Minibinder mutations against a WbuC family cupin fold metalloprotein from Pyxidicoccus

Target sequence: MNDPTPLPHELLRRLSAEAAASKRLRTTHCLHAPTDRVQRMLLALQPGTYVRPHRHPRPPGRDGFELLSVVQGALGVMTFEEDGRIQSLHHLRAGGEHWGIELPARTFHSIVVLEPDTVVLEVKEGPYEPQGEKEFLAGFPEEGAPEAPRIVAGWLTHFSPGAARSPPRCPRQR

Starting binder: RVFRVEAEKITDRFTGVTVYVRPPGASEEDAEETVIIAPMGSEEAILAWVRRRLRQLIETSDEEEAEILRGAAEALQ

In silico complex, binder last:
């Protein structure tokens, strides 16, 4: 039987510092065990972080959701069509009008960090399965590739001050 | 072997600092670039961010890439 475990603000400061010291500019703090049916984690993120656009495959009959809640800072979330075009843009900020987002199953997405020391609570369906945990979107470089920073820079321009723009949508055919 | 450093505003909150590095024997047209995204701030704060980031990348890169990055860091001294 586990006692309640409060999550102190000092944890957020520590994780943000760890992310700043990381080559990847991010760190993950898992609140779950790998076998848990609900994954819960804190993602600490710093400007310049590159996450390759991806989605999470799940067997048929699973919900496959992913919930992102901004605990501090600000985050841009992009969803993508399979051909790599941005489908939608979402500006999230702790304490703002939009502070979280739930992504439907099998939605290609990525993020861009809009403020230093951003921390996001991520909740998604488990259990963790290392094979096939992520399906990457074609046409984007691997993490660490020299061209990745320019992609991040391009994503940042979609979240300029005063502009929360949605990309054009394809007409629904049926 | 760094021959150019450029800063370009990305947004009101971020700047991109590009360091152009020419490998030995390469022409300037074949220069490699390293891009660091930094929060907007004073010139001194931006340079401090970029230098720290370059050191982190040097420490975690293979020797060929680290040599290029050391050239970039030296150019910012």
């Amino acid at each position: 039987m586990n006692d309640p475990t409060p999550l102190p603000h000092e944890l957020l400061r520590r994780l943000s510092a760890e992310a700043a010291a990381s080559k990847r500019l991010r760190t993950t703090h898992c609140l779950h065990a790998p076998t848990d049916r609900v994954q819960r984690m804190l993602l600490a993120l710093q400007p310049g972080t590159y996450v390759r656009p991806h989605r999470h495959p799940r067997p048929p009959g699973r919900d496959g959701f992913e919930l992102l809640s901004v605990v501090q800072g600000a985050l841009g979330v992009m969803t993508f069509e399979e051909d790599g075009r941005i489908q939608s843009l979402h500006h999230l900020r702790a304490g703002g009008e939009h502070w979280g987002i739930e992504l439907p199953a099998r939605t290609f997405h990525s993020i861009v960090v809009l403020e230093p020391d951003t921390v996001v609570l991520e909740v998604k369906e488990g259990p963790y399965e290392p094979q096939g945990e992520k399906e990457f979107l074609a046409g984007f470089p691997e993490e660490g590739a020299p061209e990745a920073p320019r992609i991040v820079a391009g994503w940042l321009t979609h979240f300029s001050p005063g502009a929360a723009r949605s990309p054009p949508r394809c007409p629904r055919q049926r | 072997r760094v021959f150019r450093v450029e800063a370009e505003k990305i947004t009101d909150r971020f700047t991109g600092v590009t360091v152009y590095v020419r490998p030995p024997g390469a022409s300037e047209e074949d220069a490699e670039e390293t891009v660091i995204i930094a929060p907007m701030g004073s010139e001194e704060a931006i340079l401090a961010w970029v230098r720290r980031r370059l050191r982190q990348l040097i420490e975690t890169s293979d020797e060929e890439e680290a040599e290029i990055l050391r050239g970039a860091a030296e150019a910012l001294q």

All structures and outcomes here came from computational predictions, not from measurements of binding.

1. The first mutant of the binder had glutamine in place of Glu33, asparagine in place of Ile37 and isoleucine in place of Arg53. Predicted affinity fell sharply, and no reliable binding position emerged. Strand residue Ile37 had rested against the target's Gly48, Pro149, Val152, Ala153 and Leu156, a nonpolar patch that probably suited asparagine poorly. Glu33 had formed a salt bridge with target Arg150, and Arg53 a hydrogen bond to the backbone of target Lys23, so the blame could have been shared.

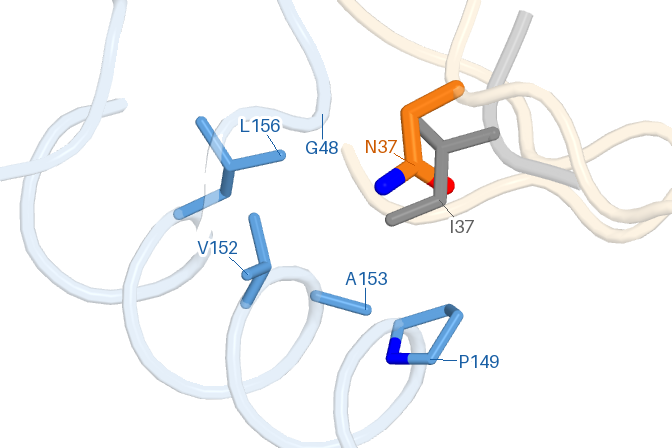
Asparagine (orange) in place of Ile37 (gray), with target Gly48, Pro149, Val152, Ala153 and Leu156 in blue. In every panel, a dashed line is a polar contact in that particular model; the description keeps to bonds found in a majority of the models.

2. With asparagine in place of Phe14, glutamate in place of Arg52 and asparagine in place of Gln56, the modelled interaction held steady. Asn14, on a strand, lost the target's Pro47 and Leu114 but still reached Leu156. In the helix, Glu52 gave up a hydrogen bond to the backbone of target Ala20, while Asn56 kept its own, as a similar amide could.

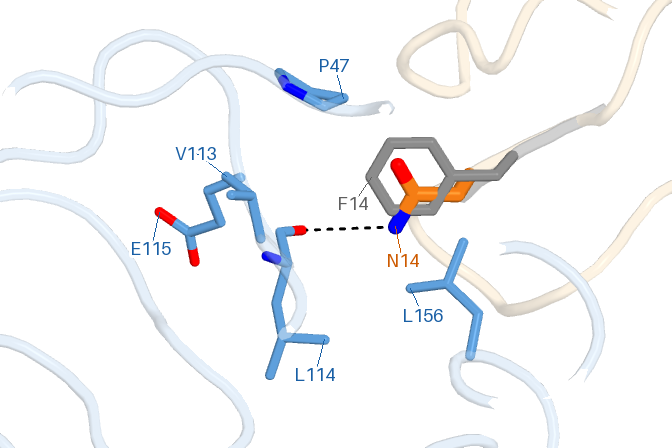
Asparagine in place of Phe14, near target Pro47, Leu114 and Leu156.

3. Next came alanine in place of Ile10, serine in place of Tyr20 and glutamine in place of Thr60. The modelled interaction got much weaker, with no dependable placement. Ile10 had covered Ala153 and Leu156 on a target helix, and alanine was perhaps too small to do so. Thr60 had touched target Lys23, whereas Tyr20 had made no lasting contact.

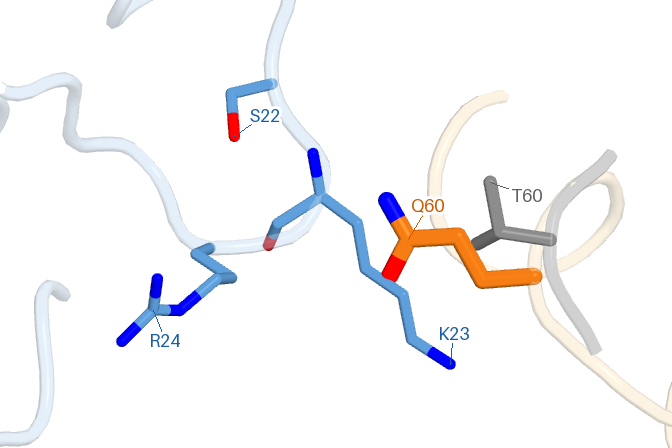
Glutamine in place of Thr60, overlaid on the earlier pose beside target Ser22, Lys23 and Arg24.

4. Isoleucine in place of Arg13, phenylalanine in place of Tyr20 and alanine in place of Arg52 lowered predicted affinity. Loop residue Arg13 had formed a salt bridge with the target's Glu115, despite the like charge of target Arg93 nearby. Ile13 only grazed target Leu114, Ala52 lost the backbone hydrogen bond, and Phe20 stayed out of contact. The polar losses may have added up.

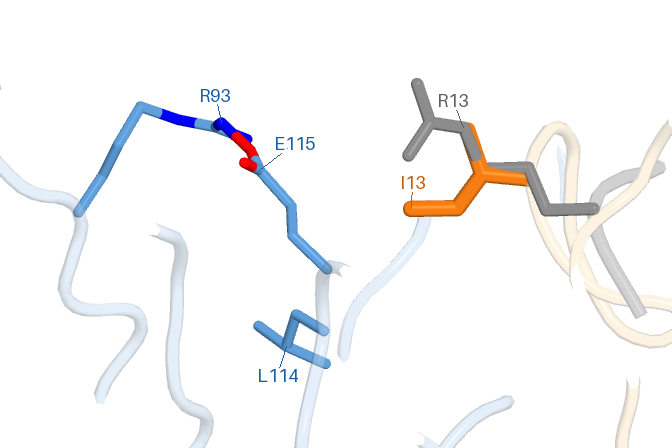
Isoleucine in place of Arg13, with target Arg93, Leu114 and Glu115.

5. This mutant carried histidine in place of Ile10, tryptophan in place of Glu33 and phenylalanine in place of Ile37. Predicted affinity dropped steeply, and the binder could not be placed with confidence. Both isoleucines had met the target's Ala153 and Leu156, where rigid rings may have fitted badly. Tryptophan also removed the charge facing target Arg150.

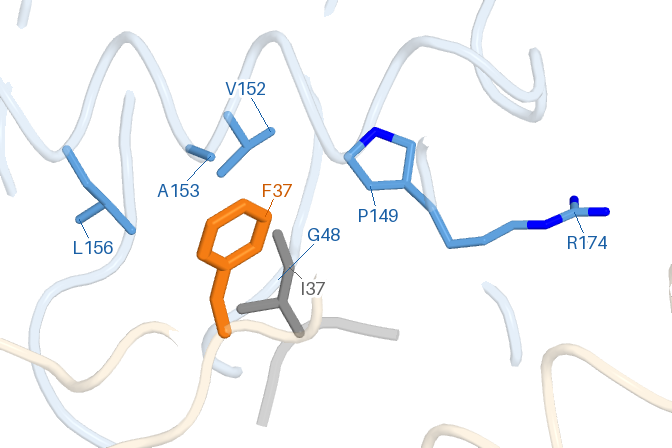
Phenylalanine in place of Ile37, among target Gly48, Pro149, Val152, Ala153 and Leu156.

6. Valine in place of Phe14, aspartate in place of Glu33 and serine in place of Arg53 left predicted affinity about level. Asp33, still acidic, preserved the salt bridge. Val14 kept the target's Pro47 and Leu114 but not Leu156, and Ser53 lost touch with the target. The binder shifted, and new contacts from Ile10 to target Thr157 and Ser160 may have compensated.

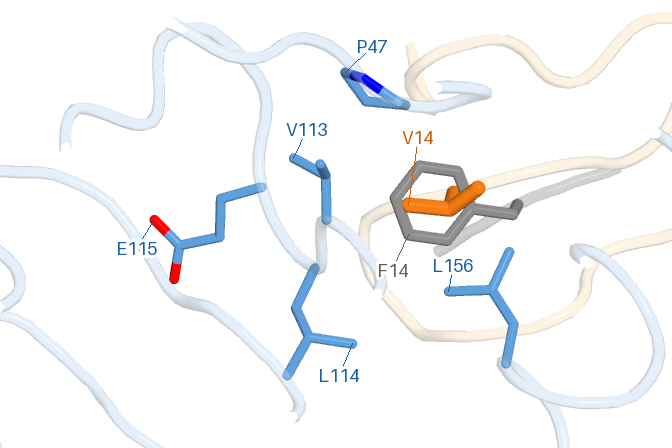
Valine in place of Phe14, beside target Pro47, Leu114 and Leu156.

7. With lysine in place of Arg13, aspartate in place of Tyr20 and tyrosine in place of Glu33, the modelled interaction changed little. Lys13 lost the salt bridge to the target's Glu115, Tyr33 merely brushed target Arg150, and Asp20 made no stable contact. Neither salt bridge therefore seemed indispensable.

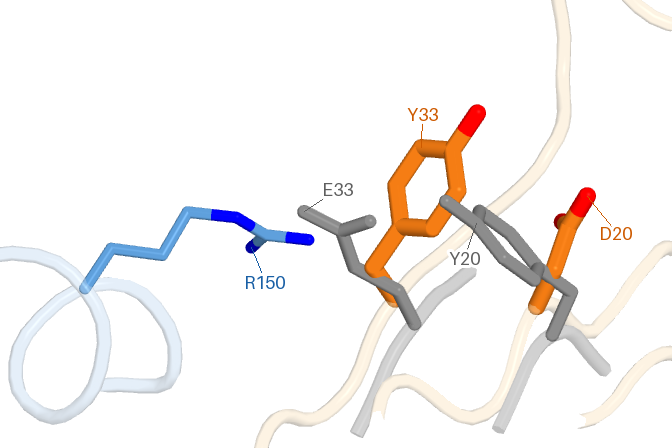
Tyrosine in place of Glu33 and aspartate in place of Tyr20, with target Arg150.

8. Proline in place of Arg13, leucine in place of Phe14 and lysine in place of Arg52 made the modelled interaction far weaker. Lys52 kept the backbone hydrogen bond, but the binder moved. Pro13 lost the salt bridge, Leu14 held only target Leu114, and Thr11 left target Leu156. Proline restricts the backbone and may have distorted the loop.

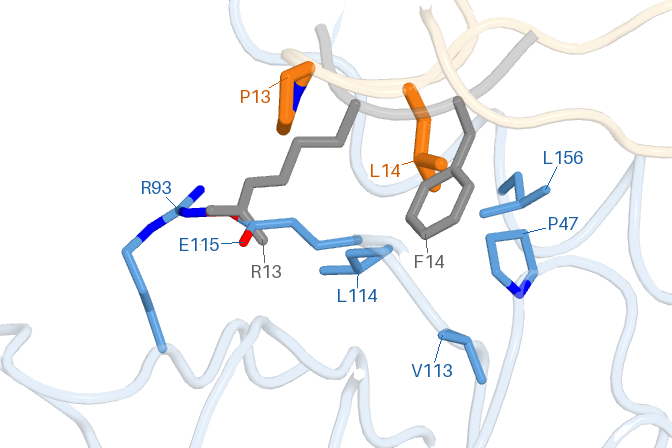
Leucine in place of Phe14 and proline in place of Arg13, with the old binder overlaid on the new pose near target Pro47, Leu114, Glu115 and Leu156.

9. Then came leucine in place of Ile10, tyrosine in place of Arg13 and leucine in place of Phe14. Predicted affinity rose, and this mutant succeeded the starting binder as the best design so far. Both leucines kept their predecessors' nonpolar contacts, Leu10 with the target's Ala153 and Leu156, and Leu14 with its Pro47, Leu114 and Leu156. Tyr13 gave up the salt bridge but also the charge beside target Arg93. No single mutation could be credited.

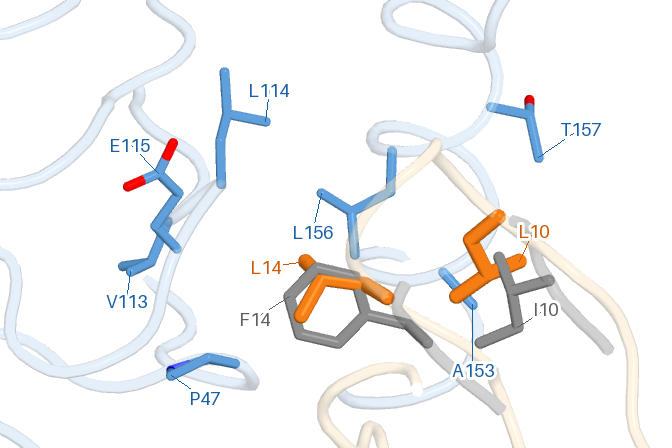
Leucines in place of Phe14 and Ile10, with target Pro47, Leu114, Ala153 and Leu156.

10. That design received arginine in place of Tyr13, phenylalanine in place of Leu14 and arginine in place of Glu43. The modelled interaction got stronger, and all three mutations were carried forward. The two reversions restored the salt bridge to target Glu115 and put a ring back against the target's Pro47, Leu114 and Leu156. Arg43, in the helix, made no lasting contact, and Leu10 lost target Leu156, so the contacts explained the gain only partly.

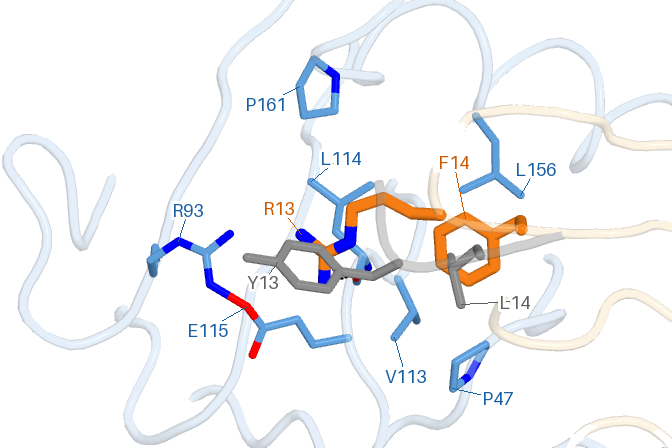
Phenylalanine in place of Leu14 and arginine in place of Tyr13, near target Pro47, Arg93, Leu114, Glu115 and Leu156.

11. Glycine in place of Glu8, tyrosine in place of Thr11 and glutamine in place of Glu33 sent predicted affinity far below that of the best design so far. Strand residue Thr11 had nestled against the target's Leu156, Thr157 and Ser160, but tyrosine, perhaps too bulky, only skimmed Leu156 and Ser160. Gln33 lost the salt bridge, and Gly8, which may have loosened its strand, lost a faint contact with target Arg150.

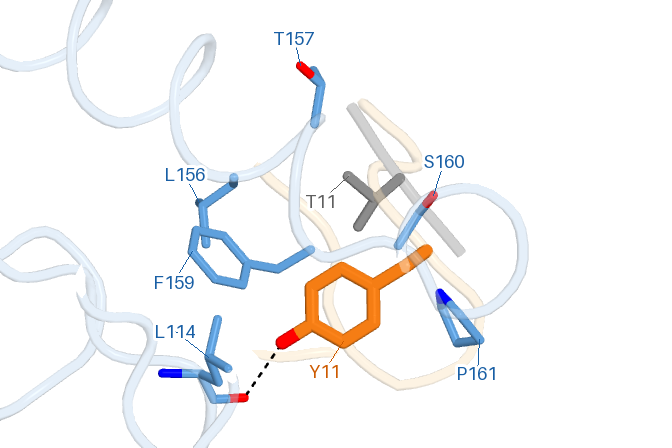
Tyrosine in place of Thr11, beside target Leu156, Thr157 and Ser160.

12. With serine in place of Leu10, glutamine in place of Glu33 and tryptophan in place of Gln56, the modelled interaction weakened greatly. The binder shifted, Ser10 lost the target's Ala153, and Gln33 lost its Arg150. Trp56 lay against target Ala21, Ser22 and Lys23 without glutamine's hydrogen bonds to the backbone of Ala20 and Ala21, suggesting that bulk was a poor substitute for an amide.

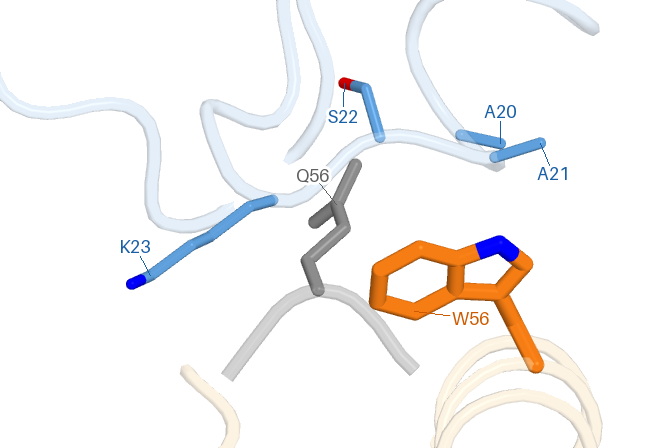
Tryptophan in place of Gln56, with the old binder overlaid on the new pose near target Ala20, Ala21, Ser22 and Lys23.

13. Isoleucine in place of Leu10, isoleucine in place of Thr34 and leucine in place of Thr60 raised predicted affinity, giving a new best design so far. Ile10 met the target's Ala153 just as leucine had, and Ile37 regained target Pro149. Neither Ile34, on a strand, nor Leu60, in a loop, made steady contact with the target, so any benefit from them was presumably indirect.

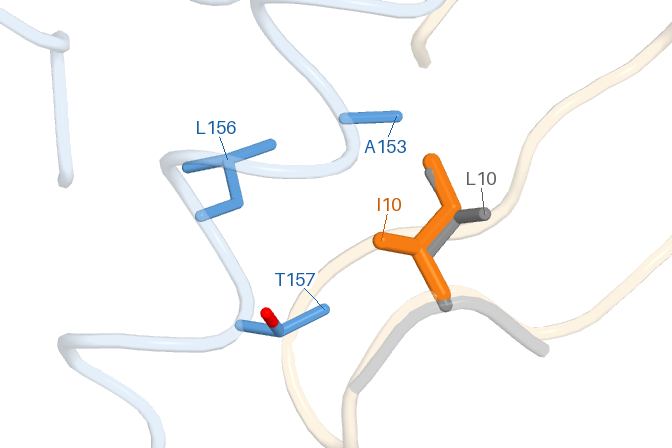
Isoleucine in place of Leu10, with target Ala153, Leu156 and Thr157.

14. Leucine in place of Tyr20 came with methionine in place of both Arg52 and Arg53. Predicted affinity fell a long way. The methionines still touched the target's Ala20 and Leu25, respectively, but could not donate the arginines' hydrogen bonds to the backbone of its Ala20 and Lys23. Losing both together was a plausible cause, although Leu20 also lost a marginal contact with target Arg150.

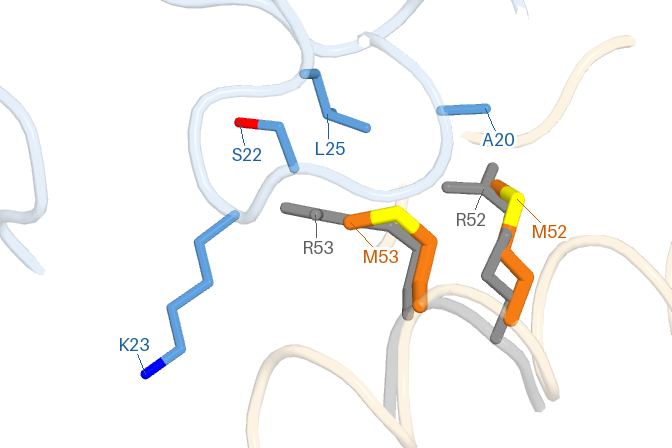
Methionines in place of Arg53 and Arg52, near target Ala20, Lys23 and Leu25.

15. Valine in place of Arg13, glutamate in place of Arg52 and alanine in place of Arg53 left the modelled interaction much weaker, with no trustworthy pose. These side chains could supply neither the salt bridge to target Glu115 nor the hydrogen bonds to the target's backbone. Each arginine had been replaced without harm in some earlier mutant, so the combined loss probably mattered.

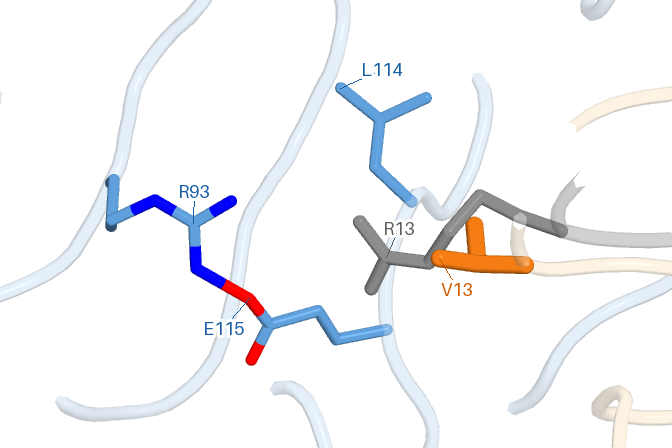
Valine in place of Arg13, with target Arg93, Leu114 and Glu115.

Mutant 13 was the best overall: RVFRVEAEKITDRFTGVTVYVRPPGASEEDAEEIVIIAPMGSREAILAWVRRRLRQLIELSDEEEAEILRGAAEALQ

Its interface was confidently modelled, and its predicted affinity was far above that of the starting binder. Yet it differed only by Ile34, Arg43 and Leu60, none in steady contact with the target, so direct contacts did not readily explain the gain.

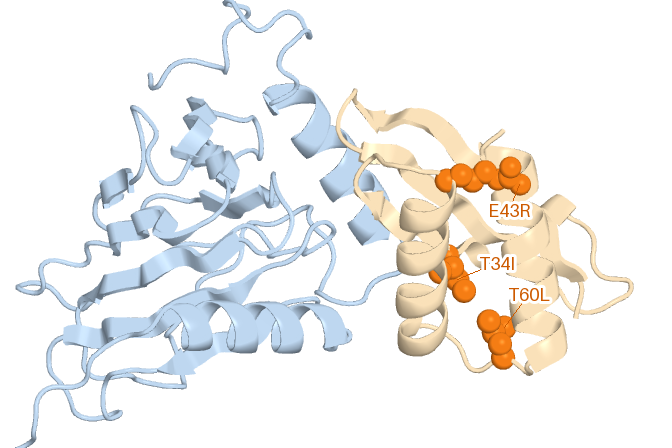
The final complex, with the target pale blue, the binder pale orange and side chains that differ from the start as orange spheres.

The predictions favored nonpolar strand residues over the target's Pro47 loop and its helix from Pro149 to Thr157. In the binder, that meant isoleucine at 37, isoleucine or leucine at 10, a compact threonine at 11, and phenylalanine or leucine at 14, although smaller residues were tolerated there. They also favored hydrogen bond donors on the binder's helix, Arg52, Arg53 and Gln56, facing the target's backbone from Ala20 to Lys23. Salt bridges from binder Arg13 to target Glu115 and from binder Glu33 to target Arg150 were present in the best design but appeared replaceable.

The predictions argued against rings or small side chains at binder positions 10 and 37, bulk at 11 or 56, proline at 13, glutamine at 33, and removing both helix arginines together. Because mutations always came in groups, each of these preferences remained an inference.